# Recognizing a basic surface on a heavy metal-binding domain-containing protein

Arginine and lysine pose a double problem for a binder: their charged tips need water or a polar partner, while their hydrocarbon stems suit nonpolar neighbours. On the heavy metal-binding domain-containing protein of *Leadbettera azotonutricia*, they lie among aromatic and aliphatic side chains in a site spanning helix, strand and loop. The binder is an antibody Fv. Its structures and binding effects, however plausible, are computed rather than measured.

Target: MTILGSVQCNFYSMTYLGAGRISRANKQQAYIELMKEANKMYEGNFDIRNITIAHVGINVEHGNEFTANGAVVLAKNSGGSN

Starting design: VH: EVQLVESGGGLVQPGRSLRLSCAASGFTFSSYDMHWARQVPGKGLEWVSGIGKYDSDIEYADSVKGRFAMSRDNAKNSLYLEMNSLRTEDTALYYCAKVEINYDLGFTEYMDVWGQGTTVTVSS VL: DIQMTQSPSSLSASVGDRVTITCRASQSVGYFLSWYQQKPGKAPKLLINSAGTLQSGVPPWFSGSGSGTDFTLTISSLQPEDFATYYCQQDLFDPWTFGQGTKVEIK

Computed backbone of the complex, before any changes:
Amino acid sequence: MTILGSVQCNFYSMTYLGAGRISRANKQQAYIELMKEANKMYEGNFDIRNITIAHVGINVEHGNEFTANGAVVLAKNSGGSN
Amino acid sequence: EVQLVESGGGLVQPGRSLRLSCAASGFTFSSYDMHWARQVPGKGLEWVSGIGKYDSDIEYADSVKGRFAMSRDNAKNSLYLEMNSLRTEDTALYYCAKVEINYDLGFTEYMDVWGQGTTVTVSS
Amino acid sequence: DIQMTQSPSSLSASVGDRVTITCRASQSVGYFLSWYQQKPGKAPKLLINSAGTLQSGVPPWFSGSGSGTDFTLTISSLQPEDFATYYCQQDLFDPWTFGQGTKVEIK
Repeated sequence: MTILGSVQCNFYSMTYLGAGRISRANKQQAYIELMKEANKMYEGNFDIRNITIAHVGINVEHGNEFTANGAVVLAKNSGGSN
Repeated sequence: EVQLVESGGGLVQPGRSLRLSCAASGFTFSSYDMHWARQVPGKGLEWVSGIGKYDSDIEYADSVKGRFAMSRDNAKNSLYLEMNSLRTEDTALYYCAKVEINYDLGFTEYMDVWGQGTTVTVSS
Repeated sequence: DIQMTQSPSSLSASVGDRVTITCRASQSVGYFLSWYQQKPGKAPKLLINSAGTLQSGVPPWFSGSGSGTDFTLTISSLQPEDFATYYCQQDLFDPWTFGQGTKVEIK
């Protein structure tokens, strides 16, 4: 596994399970937003692994705020990735 | 030994209701998300619904939203699917499944143990 | 909904053959993909999670690869017990969706 770097994003969601819990909707959005950020920074085939997601606050206009982080790895069509 | 046993299937007419149960044993039921899936005879698998371990994270396939209600009773180690307004296309073998999460790879979710299934036939 | 398309729909093979089954998602699902095996009259059995992580107790001649939209299940040396139907399934977007299945039959 070849690590190209890391990526971070913040996003908002009306979906939050409380008490630090991460919903499936939060998982989906985190992946989408991390990929958007990674596409700004890296070229070629990559993937994002070791994703972490945390609820960080409430915004009165936008709802619950989350932060997400991930490792950007080289994605190969060789079958050697996990 | 992890076991899931579905029951409550049968033959019903369109528009009627049926309640499926899934009895769980051999694991700490309250610690796992649970899903229902179904398989139409001669066809593939279809996810039906999922419920989080805390009861509050319930999702349904679009084809059953508003008609099916999933619930769990952690004290009885039981999972339920109340099926209302049944249609002929709901005819299938219904499975319950235990869900695992791979926390090392960004919360991938998968059904690591399935029951044997219970057959629902909706026919006039 | 994310459509998962498997190829081929069926195949015939001999014991010892290398078998490759593909699964294509209608949009990227990252590595959020599992492979299941189902034998006639039995419930599905999980083989692979997270595109390439082999489940405990699954024989080492099974492997999975891919990410994004294109995924492959490989049986490096087909055994008599491996004749079955195989399904891929994505777990990133609601609703979770399965491929239509690939039946592997004895030649």

Numbering is sequential along each chain. At the start, heavy-chain D57 forms a salt bridge with target R24, and heavy-chain E109 and light-chain D91 both pair with target K27. Each trial is compared with the baseline, the best design so far.

## 1. Light-chain S50V/L92A/F93L

Against the baseline, light-chain S50V/L92A/F93L is predicted to bind much more weakly. In CDR-L3, L92 rests against target Y31 and F93 against target Q28 and I32, while S50 has no steady contact. Smaller side chains may cover this helix poorly, but the variant cannot be placed reliably.

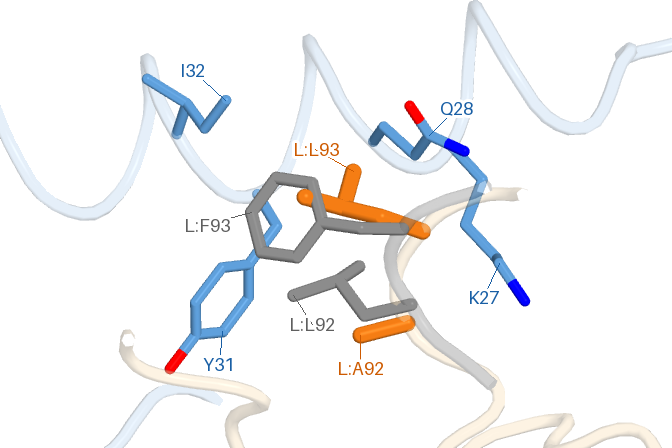
Light-chain L92A/F93L overlaid on the baseline pose, with old side chains gray, new ones orange, and target K27, Q28, Y31 and I32 blue. Here and below, any dashes link polar atoms that lie close in one sampled model; only those that persist from model to model count as bonds in the text.

## 2. Heavy-chain G50H, light-chain Y31I

All told, heavy-chain G50H with light-chain Y31I weakens predicted binding. The original tyrosine lies against target R49, and the glycine grazes target R24. Isoleucine lacks a flat face for arginine, and histidine may crowd its neighbours, though no dependable pose confirms either idea.

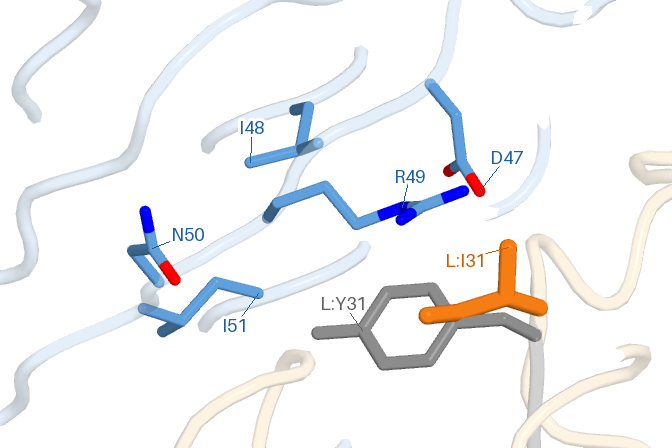
Light-chain Y31I near target D47, I48 and R49.

## 3. Heavy-chain Y54I, light-chain G30N/D94P

Heavy-chain Y54I with light-chain G30N/D94P is expected to bind far more weakly than the baseline. Y54 packs against target R21, whereas G30 and D94 only brush the target. The new geometry is uncertain; either the lost ring or altered loop conformations could matter.

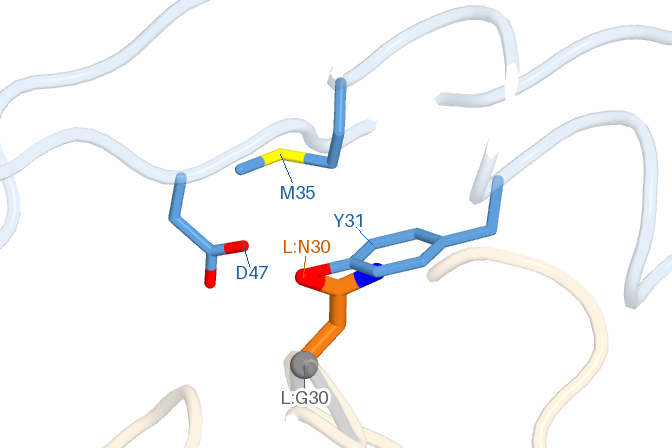
Light-chain G30N overlaid on the baseline pose, near target Y31, M35 and D47.

## 4. Heavy-chain E59F, light-chain F32N

Relative to the baseline, heavy-chain E59F with light-chain F32N gives weaker computed binding. F32 sits against target K27 and Y31, and E59 lies at the edge of target R24. The variant gives up that ring and a charge together, and its binding mode is unresolved.

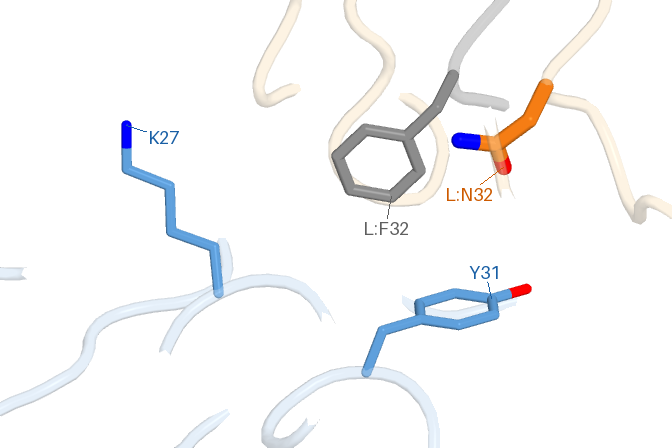
Light-chain F32N beside target K27 and Y31.

## 5. Heavy-chain Y54W, light-chain L92F

Overall, heavy-chain Y54W with light-chain L92F greatly weakens modelled binding. Both enlarge side chains already in contact, with target R21 and Y31 respectively. No convincing pose emerges, so crowding is only an inference.

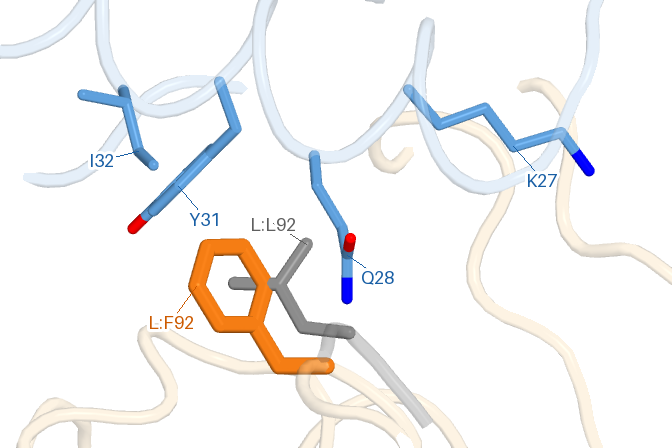
Light-chain L92F beside target Q28, Y31 and I32.

## 6. Heavy-chain E59L, light-chain G30L

Heavy-chain E59L with light-chain G30L is predicted to fall far below the baseline. G30 skims target Y31 and D47, perhaps leaving little room for leucine, and E59L removes a charge near target R24. The new contacts cannot be assigned.

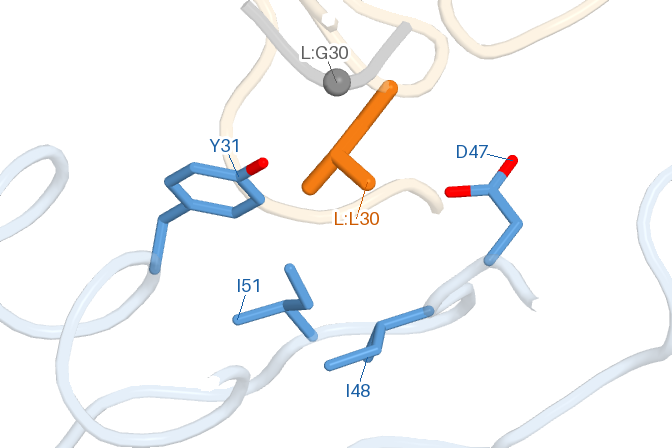
Light-chain G30L near target Y31 and D47.

## 7. Heavy-chain G50D/F107S, light-chain F32R

Compared with the baseline, heavy-chain G50D/F107S with light-chain F32R has much weaker predicted binding. Both phenylalanines flank target K27, and F107 also reaches target I53. The variant has no reliable pose, but losing both rings and putting arginine near lysine plausibly outweighs any attraction between D50 and target R24.

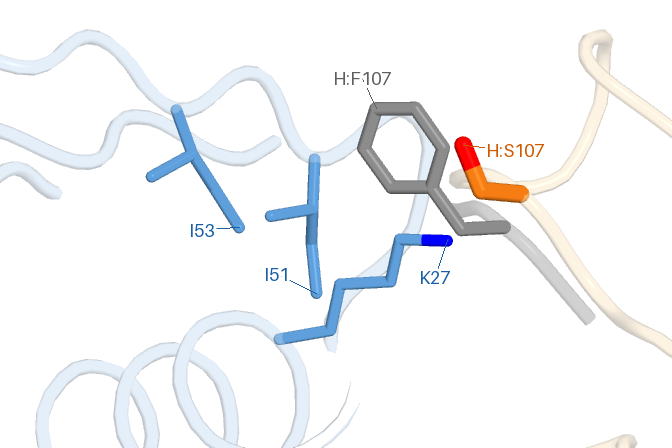
Heavy-chain F107S near target K27, I51 and I53.

## 8. Heavy-chain D33Q/E109Q

In sum, heavy-chain D33Q/E109Q is computed to bind more weakly. E109 pairs with target K27, and D33 lightly touches target R24. Glutamine can hydrogen-bond but cannot form a salt bridge, suggesting that charge matters, although the variant's placement is uncertain. The starting design remains the baseline.

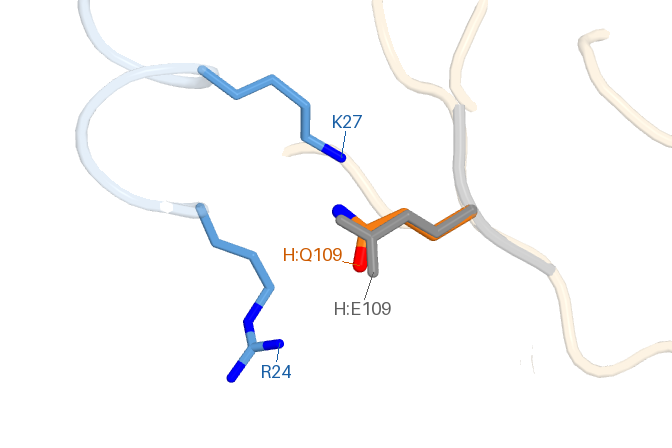
Heavy-chain E109Q overlaid on the baseline pose, beside target R24 and K27.

## 9. Heavy-chain F107Y, light-chain G52D

Heavy-chain F107Y with light-chain G52D is expected to bind more strongly than the baseline. Y107 keeps the phenylalanine's contacts, adds packing with target I22 and T52, and hydrogen-bonds to the backbone of target I53. In CDR-L2, D52 forms a salt bridge with target R49, where glycine had no steady partner.

Elsewhere, light-chain W96 gains contact with target R24, while light-chain F93 loses target I32. Either substitution could account for the improvement, and both carry forward.

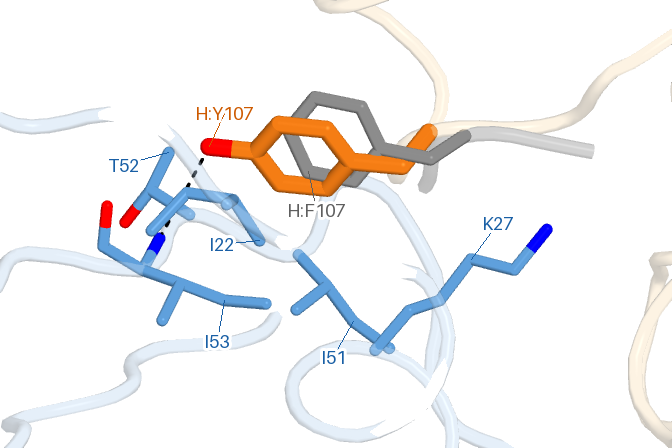
Heavy-chain F107Y among target I22, K27, T52 and I53.

## 10. Heavy-chain Y107F, light-chain L92F

Against the new baseline, heavy-chain Y107F with light-chain L92F is predicted to bind far more weakly. The reversion removes the hydroxyl that bonds to target I53, while L92F adds bulk at target Y31. Their effects cannot be separated, and the pose is unreliable.

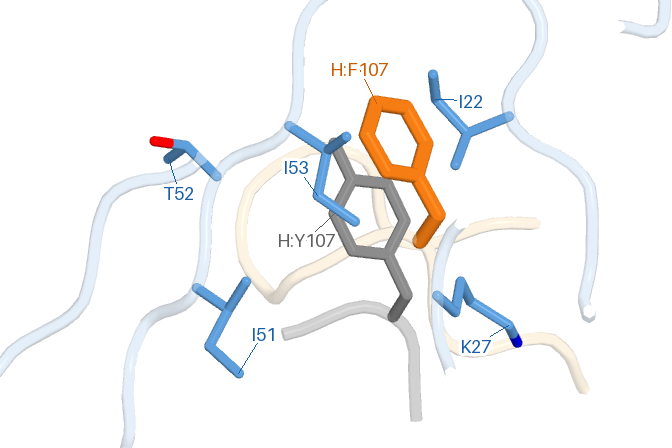
Heavy-chain Y107F among target I22, K27, T52 and I53.

## 11. Heavy-chain V99I/L105E

All told, heavy-chain V99I/L105E strengthens predicted binding. In CDR-H3, L105 only skirts target R49 and N50; E105 pairs with the arginine and hydrogen-bonds to the asparagine's side chain and backbone. Heavy-chain D104 and G106 gain backbone hydrogen bonds to target N50 and I51 respectively, though heavy-chain Y107 loses its packing with target K27.

Glutamate appears to suit this polar patch. Position 99 has no steady contact before or after, but could act indirectly. Both substitutions are kept.

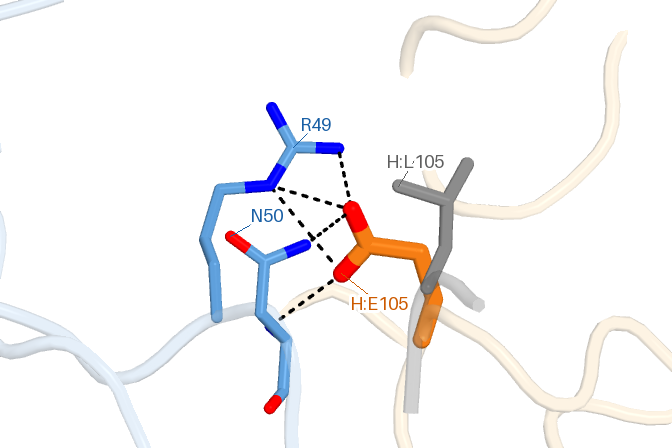
Heavy-chain L105E beside target R49 and N50.

## 12. Light-chain G30M/F32L/D91Y

Light-chain G30M/F32L/D91Y is expected to bind much more weakly than the baseline. It deprives target K27 of both the D91 charge and the F32 ring, and adds bulk near target Y31 and D47. Disrupting the lysine's surroundings is a plausible cause, but no trustworthy pose shows it.

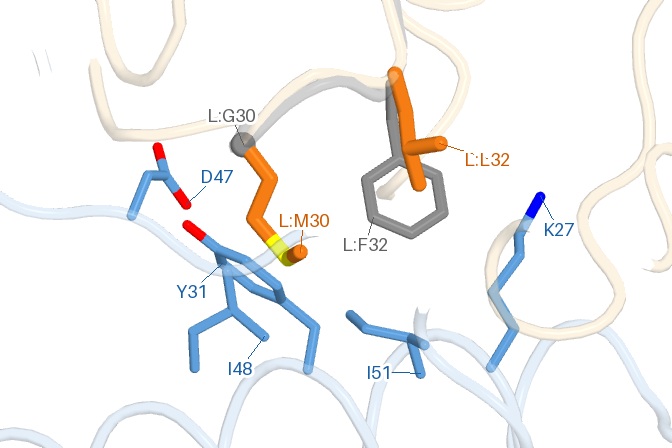
Light-chain G30M/F32L overlaid on the baseline pose, near target K27, Y31 and D47.

## 13. Heavy-chain D57W, light-chain L92F

Beside the baseline, heavy-chain D57W with light-chain L92F has far weaker modelled binding. W57 keeps contact with target L17 and adds R21; F92 still meets target Q28 and Y31 and adds a backbone hydrogen bond to Q28.

However, the pose shifts. Among other rearrangements, light-chain S28 loses its hydrogen bond to target Y31, and light-chain Y31 leaves target D47 for target Y31 and I51. Local gains may come at the expense of overall fit.

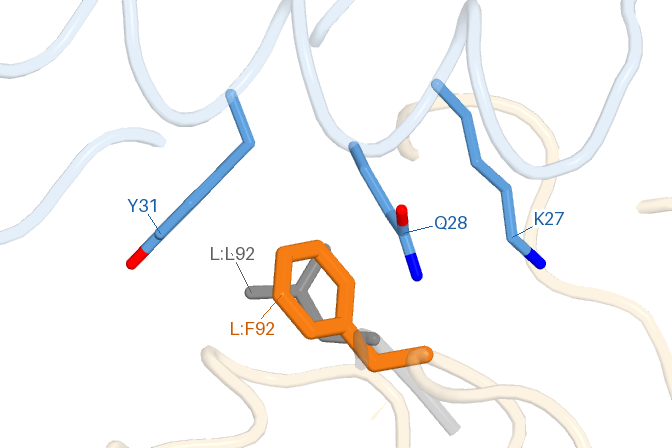
Light-chain L92F beside target K27, Q28 and Y31.

## 14. Heavy-chain Y107F, light-chain L92F

On the current baseline, heavy-chain Y107F with light-chain L92F greatly weakens computed binding. Here either ring at 107 packs against target I22 and I53, and F92 retains the leucine's partners, so local contacts do not explain the loss. The pose shifts and sheds the same contacts as in trial 13, which implicates the shared L92F without isolating it.

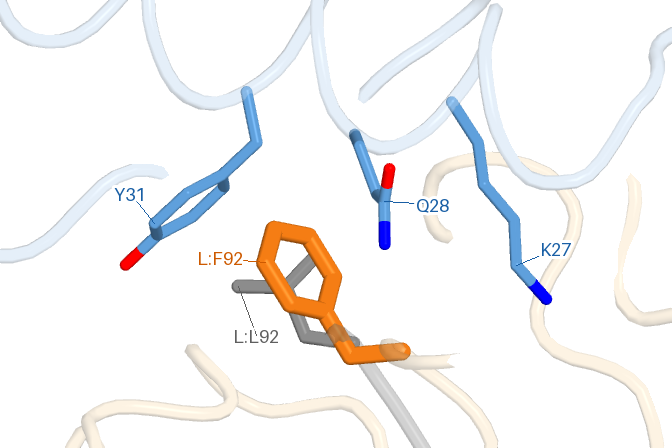
Light-chain L92F with target K27, Q28 and Y31.

## 15. Heavy-chain D55G/S56D, light-chain F93W

Heavy-chain D55G/S56D with light-chain F93W is predicted to bind more tightly than the baseline. Neither D55 nor S56 engages the target steadily, but moving the acid one place along CDR-H2 creates a salt bridge with target R21. The broader W93 ring spans target Q28, Y31 and I32, where phenylalanine meets only Q28.

Light-chain D94 gains a hydrogen bond to target Q28, while heavy-chain D104 loses its bond to target N50 and light-chain F32 leaves target Y31. All three substitutions are kept, their individual contributions unresolved.

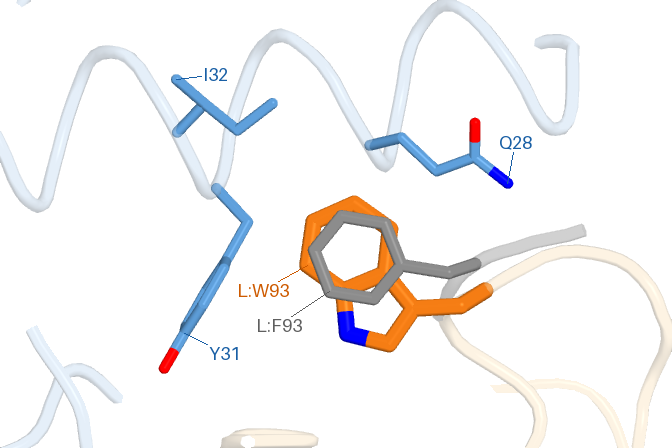
Light-chain F93W against target Q28, Y31 and I32.

## What the target wants

The best design carries heavy-chain D55G/S56D/V99I/L105E/F107Y and light-chain G52D/F93W, and is predicted to bind far more strongly than the starting design.

Final design: VH: EVQLVESGGGLVQPGRSLRLSCAASGFTFSSYDMHWARQVPGKGLEWVSGIGKYGDDIEYADSVKGRFAMSRDNAKNSLYLEMNSLRTEDTALYYCAKIEINYDEGYTEYMDVWGQGTTVTVSS VL: DIQMTQSPSSLSASVGDRVTITCRASQSVGYFLSWYQQKPGKAPKLLINSADTLQSGVPPWFSGSGSGTDFTLTISSLQPEDFATYYCQQDLWDPWTFGQGTKVEIK

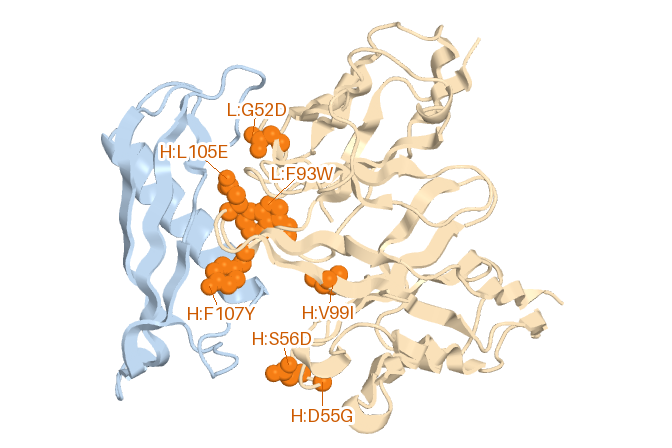
The final complex, with the target pale blue, the binder pale orange and side chains that differ from the start as orange spheres.

The predictions favor carboxylates placed within reach of each basic residue: heavy-chain D56 for target R21, heavy-chain D57 and light-chain D94 for target R24, heavy-chain E109 and light-chain D91 for target K27, and heavy-chain E105 and light-chain D52 for target R49.

They also favor aromatic packing around these pairs. Heavy-chain Y54 meets target R21, and light-chain W96, F32 and Y31 meet target R24, K27 and R49 respectively. Heavy-chain Y107 covers target I22 and I53, while light-chain L92 and W93 cover the target helix around Q28 and Y31.

Because substitutions come in groups, the cautions are inferences. The predictions disfavor removing the acids or rings around target K27, replacing heavy-chain E59 with a hydrophobic residue, enlarging light-chain G30 or heavy-chain G50, and exchanging light-chain L92 for either alanine or phenylalanine.